Designing a minibinder for the cation transport regulator ChaB

The binder covers a mostly helical surface of cyanobacterial ChaB, where small and nonpolar side chains lie among polar and charged ones, and a strand contributes a phenylalanine. The 71-residue binder meets it mainly through its first and third helices.

Target sequence: MAYENLEQLPQEVKELTSEGQKLFMTAFNASVSDGLSDEKAHDVAWNSVKNSFAQDAEGNWQFKAGMREHDTTTGTIPHS

Starting binder: PSRKEIERQFIDLFDELARNYPYGREPLRELRKKLLAGKSSLTSILHDFNKILPEIIRKIEEEERRRRLNN

Here is the predicted structure of the unmutated complex.
């Protein structure tokens, strides 16, 4: 069974941005339409989202463009 | 949902991204044509999409870096 609108998405997916939610729904539905199991389609959808979106240090999902947290990781040189 | 409905979901996604990220406009337009031609599987379209987004991200980051260097 597939998702027909964004309101049907799992709560954890609803924490994504508008673009992320649309990507998840569309990727899941495309996968199911092509014959993947619901479980596999779920994995494909999350992998597609994580390909382009990531959580920042606050836990908020962001499109990877403009993400500077790798600087923060290297910036953990707080060598006191 | 039917293939037509899933096509509409792809188009809505493409339109939003092209609106927010101009670097995506050309490649997403081409992918939209491939989708609407009806000859490609939906997962093939998804695969192509997942290749386009990292390229858009890279171009945005490059532009952002250039802007900072010209500060």
């Amino acid at each position: 069974m597939a998702y027909e609108n964004l309101e049907q998405l799992p709560q954890e997916v609803k924490e994504l941005t508008s673009e992320g939610q649309k990507l998840f729904m569309t990727a899941f539905n495309a996968s199911v339409s092509d014959g993947l199991s619901d479980e596999k389609a779920h994995d494909v959808a999350w992998n597609s989202v994580k390909n382009s979106f990531a959580q920042d240090a606050e836990g908020n999902w962001q499109f990877k463009a403009g993400m500077r947290e790798h600087d923060t990781t290297t910036g953990t040189i707080p060598h006191s | 949902p039917s293939r037509k409905e899933i096509e509409r979901q792809f188009i809505d996604l493409f339109d939003e991204l092209a609106r927010n990220y101009p670097y995506g406009r050309e490649p997403l337009r081409e992918l939209r044509k491939k989708l609407l031609a009806g000859k490609s599987s939906l997962t093939s379209i998804l695969h192509d999409f997942n290749k386009i987004l990292p390229e858009i991200i890279r171009k945005i980051e490059e532009e952002e870096r250039r802007r900072r260097l010209n500060n």

All structures and binding changes described here come from computation, not from laboratory measurement. Each variant is built on and compared with the parent, the best design so far, and mutations are always in the binder.

1. Problem: Binder I57, on the third helix, rests against target S52, F63, K64 and A65. What does I57→A do? Solution: It is predicted to be tolerated, and the parent stays. Alanine still reaches target F63 and A65, which suggests that the other two contacts are dispensable here.

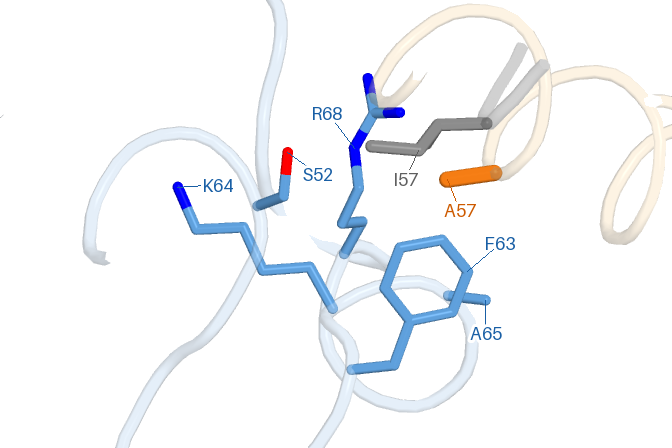
I57→A near target S52, F63, K64 and A65, with the old side chain gray, the new one orange and target residues blue. Each close-up shows one of several predicted models, with close polar atoms joined by dashes; a bond that most other predictions lack is treated as absent in the text.

2. Problem: Binder E16, on the first helix, forms a salt bridge with target K22, hydrogen-bonds to S18 and lies against the like-charged E19. Binder L46 touches target A27. How do E16→Y and L46→V fare together? Solution: The predicted effect is neutral, and neither is kept. Tyrosine lies against the same three residues, and valine still meets A27. Relief of charge repulsion may offset the lost polar bonds.

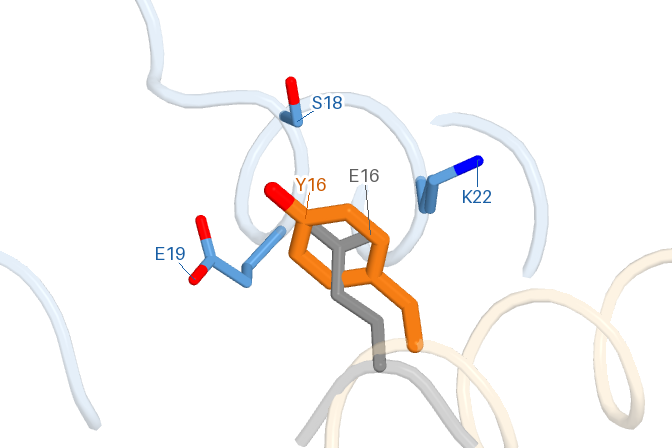
E16→Y beside target S18, E19 and K22.

3. Problem: On the third helix, binder T43 hydrogen-bonds to target D34, and binder N50 to target S48 and N51. What follows from T43→Y with N50→A? Solution: The pair is predicted to impair binding and is dropped. Tyrosine spreads over target S31, D34, L36 and V44, while alanine retains only a backbone hydrogen bond with N51. Lost hydrogen bonds or the ring's bulk could be responsible.

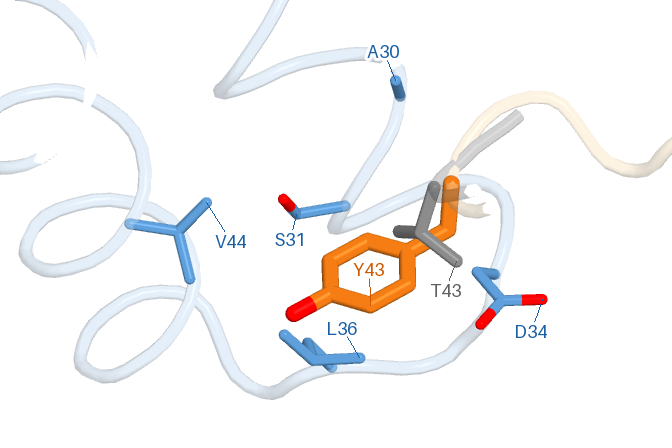
T43→Y among target S31, D34, L36 and V44.

4. Problem: Binder L46, on the third helix, sits against the small target residue A27. What about L46→Y? Solution: It is predicted to be severely damaging, so leucine stays. Tyrosine adds packing and hydrogen bonds with target S48 and V44, so the contacts alone do not explain this. Perhaps the space accommodates a large, polar ring poorly.

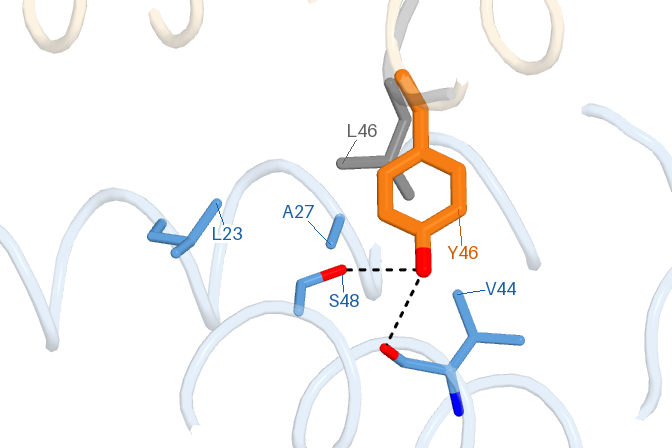
L46→Y with target L23, A27, V44 and S48.

5. Problem: Binder E16 bonds to target S18 and K22, close to E19. What happens with E16→V alone? Solution: It comes out level in the prediction and is not adopted. Valine touches only target E19, and binder L17 and N20 lose their contacts with that residue. This polar network seems to offer little net benefit.

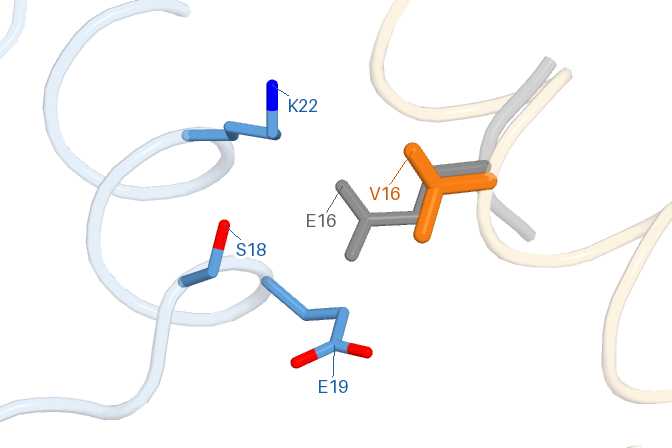
E16→V next to target S18, E19 and K22.

6. Problem: Binder R68, near the end of the third helix, has no lasting contact with the target. Does R68→W change anything? Solution: Predicted binding is about the same, and the parent stands. Tryptophan finds no steady partner either, probably because it lies too far from the interface.

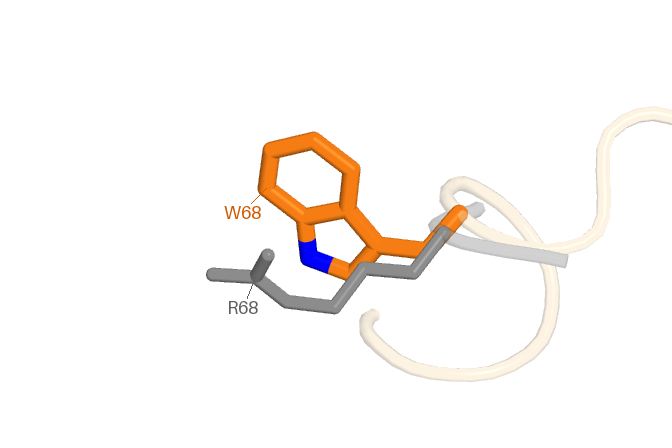
R68→W, with the old binder overlaid on the new pose and no target residue near enough to draw.

7. Problem: Binder E16 contacts target S18, E19 and K22, while binder I57 spans target S52 and F63 through A65. What if E16→D and I57→V shorten both? Solution: The pair is predicted to be tolerated, without replacing the parent. Aspartate holds just the K22 salt bridge. Valine, like alanine earlier, keeps F63 and A65, which apparently suffices.

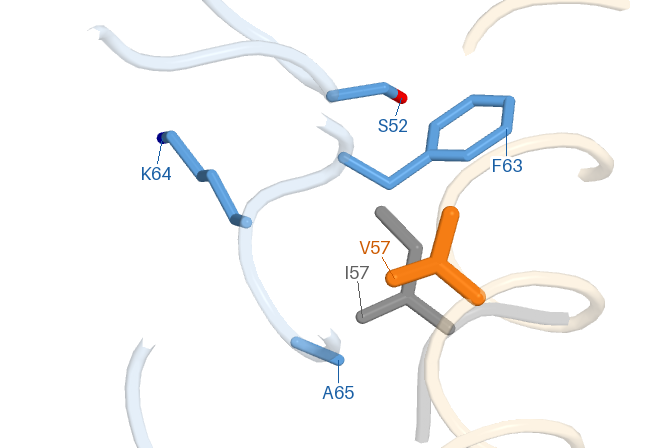
I57→V facing target S52, F63, K64 and A65.

8. Problem: Binder I6, on the first helix, touches target N29 and A30, and binder T43 hydrogen-bonds to target D34. How does I6→T with T43→L compare? Solution: It comes out ahead in the prediction and becomes the parent. Threonine keeps the contacts at position 6, while leucine trades a side-chain hydrogen bond for packing against target A30, S31, D34 and L36. That broader nonpolar coverage is a plausible cause, although the mutations are not tested separately.

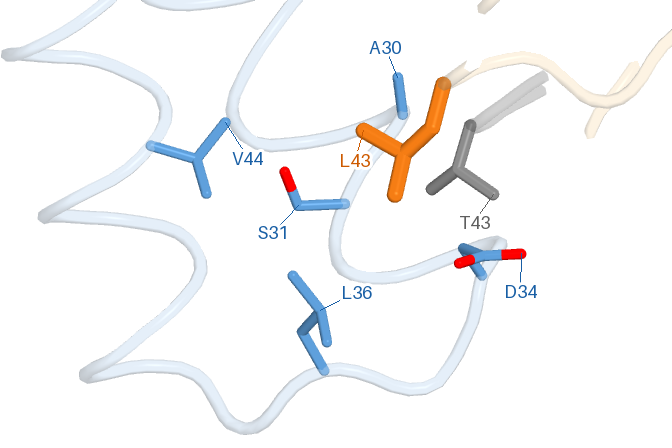
T43→L among target A30, S31, D34 and L36.

9. Problem: Binder L42, on the third helix, leans on target A30. What is the effect of its isomer, through L42→I? Solution: The predicted effect is strongly negative, and leucine remains. Isoleucine still touches A30, but binder F10 loses that contact and binder Q9 loses target T26. Branching nearer the backbone may disturb how the first helix settles.

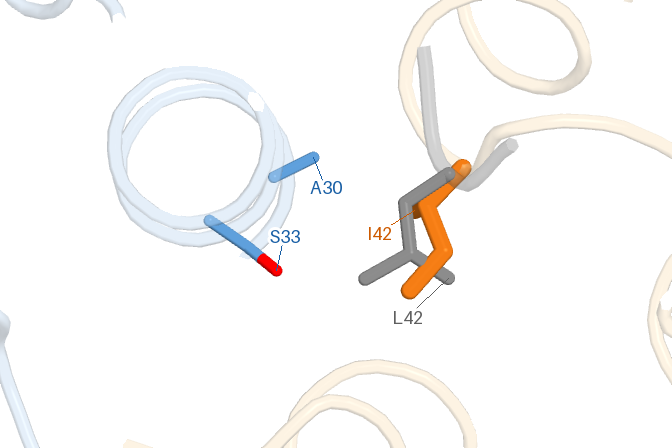
L42→I beside target A30 and S33.

10. Problem: Binder T6 lies against target N29 and A30. What does T6→V, replacing a hydroxyl with a methyl, do? Solution: It is predicted to improve binding and is carried forward. Valine has the same partners, while binder P1 gains target V32 and binder L43 loses A30. A nonpolar group probably suits the neighboring alanine better than a hydroxyl does.

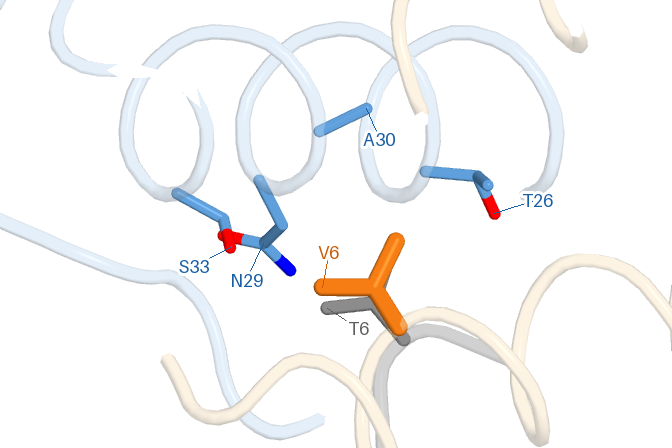
T6→V near target T26, N29, A30 and S33.

11. Problem: Binder E16 bonds to target S18 and K22, while binder E61, on the third helix, grazes target A65 and G66. What comes of E16→N with E61→L? Solution: The variant falls far behind in the prediction and is discarded. Asparagine only brushes target E19 and K22, and leucine settles against A65. Other replacements at position 16 are tolerated, which casts some suspicion on E61→L, but asparagine's weak engagement could also matter.

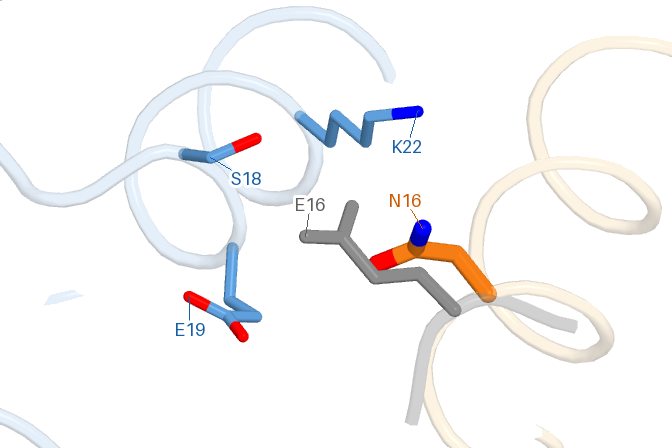
E16→N with target S18, E19 and K22.

12. Problem: Binder Q9, on the first helix, lies over target M25 and T26 and hydrogen-bonds to N29 and the backbone of Y3. How does Q9→L fare? Solution: It is predicted to be damaging, so glutamine stays. Leucine touches M25, T26 and N29, but its side chain cannot hydrogen-bond, which likely leaves the target's polar groups unsatisfied.

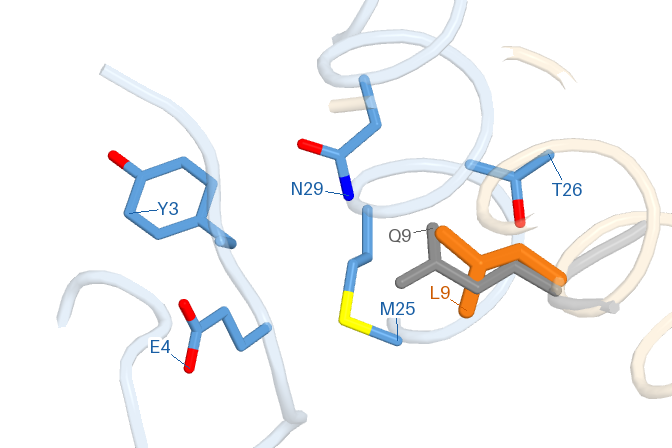
Q9→L among target Y3, M25, T26 and N29.

13. Problem: Binder F49, on the third helix, presses against target L23. What happens with F49→L? Solution: It is predicted to be advantageous and joins the parent. Leucine hardly reaches L23, but binder I56, I57 and I60 gain contacts with target F63, K64 and A65, respectively. Removing the ring may let the helix seat better farther along.

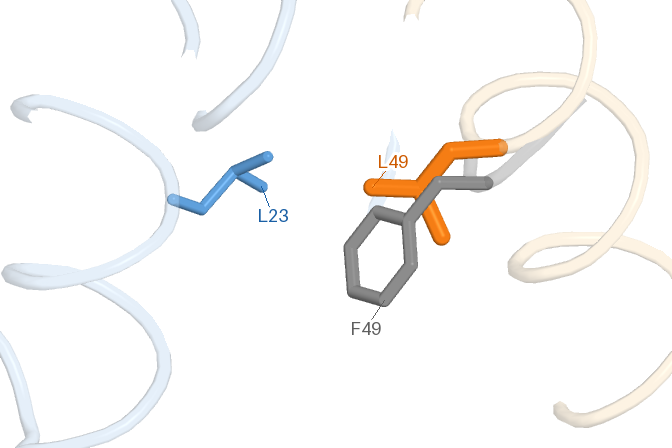
F49→L opposite target L23.

14. Problem: Binder F10 covers target T26 and A30. Binder L42 also meets A30 and has a backbone hydrogen bond with target D34. What do F10→H and L42→Y do? Solution: Their predicted effect is negative, and neither is retained. Histidine loses A30, tyrosine adds target S33, and binder P1 loses target V32 and S33. Either mutation could upset the nonpolar packing around A30.

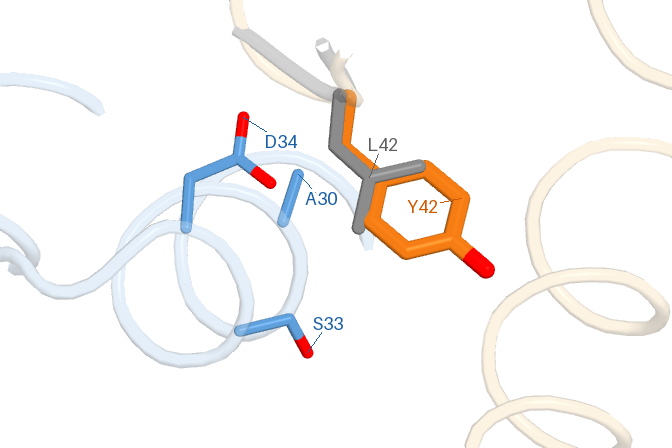
L42→Y near target A30, S33 and D34.

15. Problem: Binder V6 touches target N29 and A30, and binder I57 touches target S52 and F63 through A65. What about V6→I with I57→Q? Solution: The pair comes out behind in the prediction, leaving the parent unchanged. Isoleucine keeps valine's partners, but binder P1 loses target V32 and S33, and glutamine gives up S52 and F63. Extra bulk at 6 or polarity at 57 might account for it.

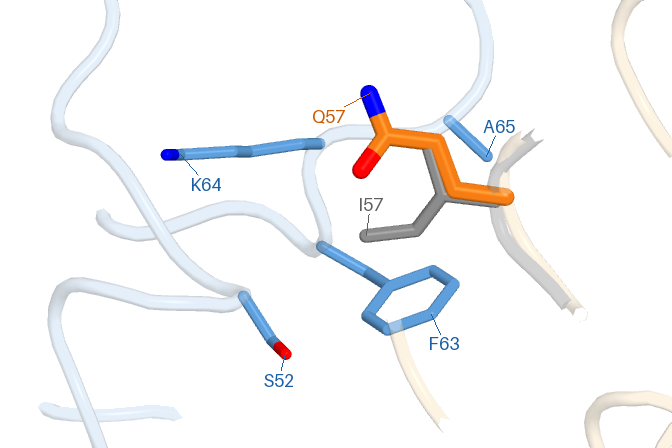
I57→Q beside target S52, F63, K64 and A65.

16. Problem: Binder I57 still rests on target S52, F63, K64 and A65. What does I57→E do alone? Solution: It is predicted to impair binding and is set aside. Glutamate hydrogen-bonds to S52 and touches the other three. Since alanine and valine are tolerated in an earlier parent, the likely cost is placing a charge against nonpolar F63 and A65.

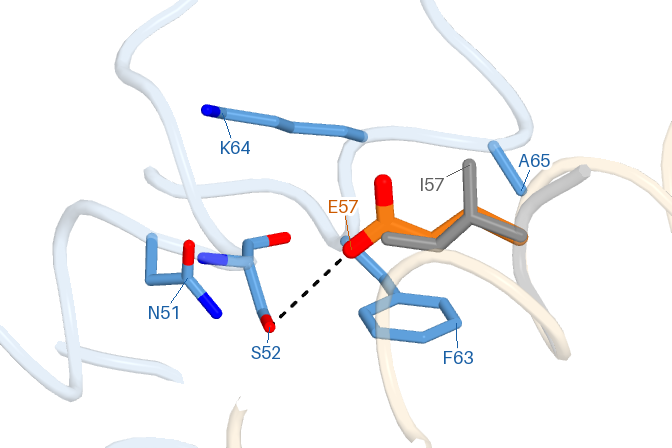
I57→E with target S52, F63, K64 and A65.

The best design is variant 13, which differs from the start by I6→V, T43→L and F49→L and is predicted to bind far better.

Final binder: PSRKEVERQFIDLFDELARNYPYGREPLRELRKKLLAGKSSLLSILHDLNKILPEIIRKIEEEERRRRLNN

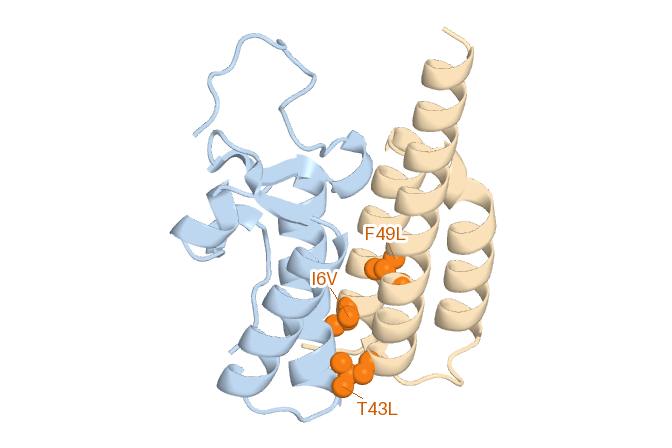
The final complex, with the target pale blue, the binder pale orange and side chains that differ from the start as orange spheres.

The predictions favor nonpolar side chains of well-matched shape over the target stretch from T26 to L36: binder V6, F10, L42, L43 and L46, though the evidence for F10 and L43 comes from paired mutations. They also favor keeping the hydrogen bonds of binder Q9 to target Y3 and N29, and possibly that of binder N50 to target S48. Leucine is preferred to phenylalanine at binder position 49, and a small or medium nonpolar residue suits position 57, against target F63 and A65. Binder position 16 accepts several chemistries, while 68 lies outside the interface.

The predictions argue most clearly against isoleucine at binder position 42 and tyrosine at 46, followed by leucine at 9 and glutamate at 57. The combination of E16→N and E61→L is also strongly disfavored. On this modelled surface, a side chain's fit appears to matter more than how many residues it touches.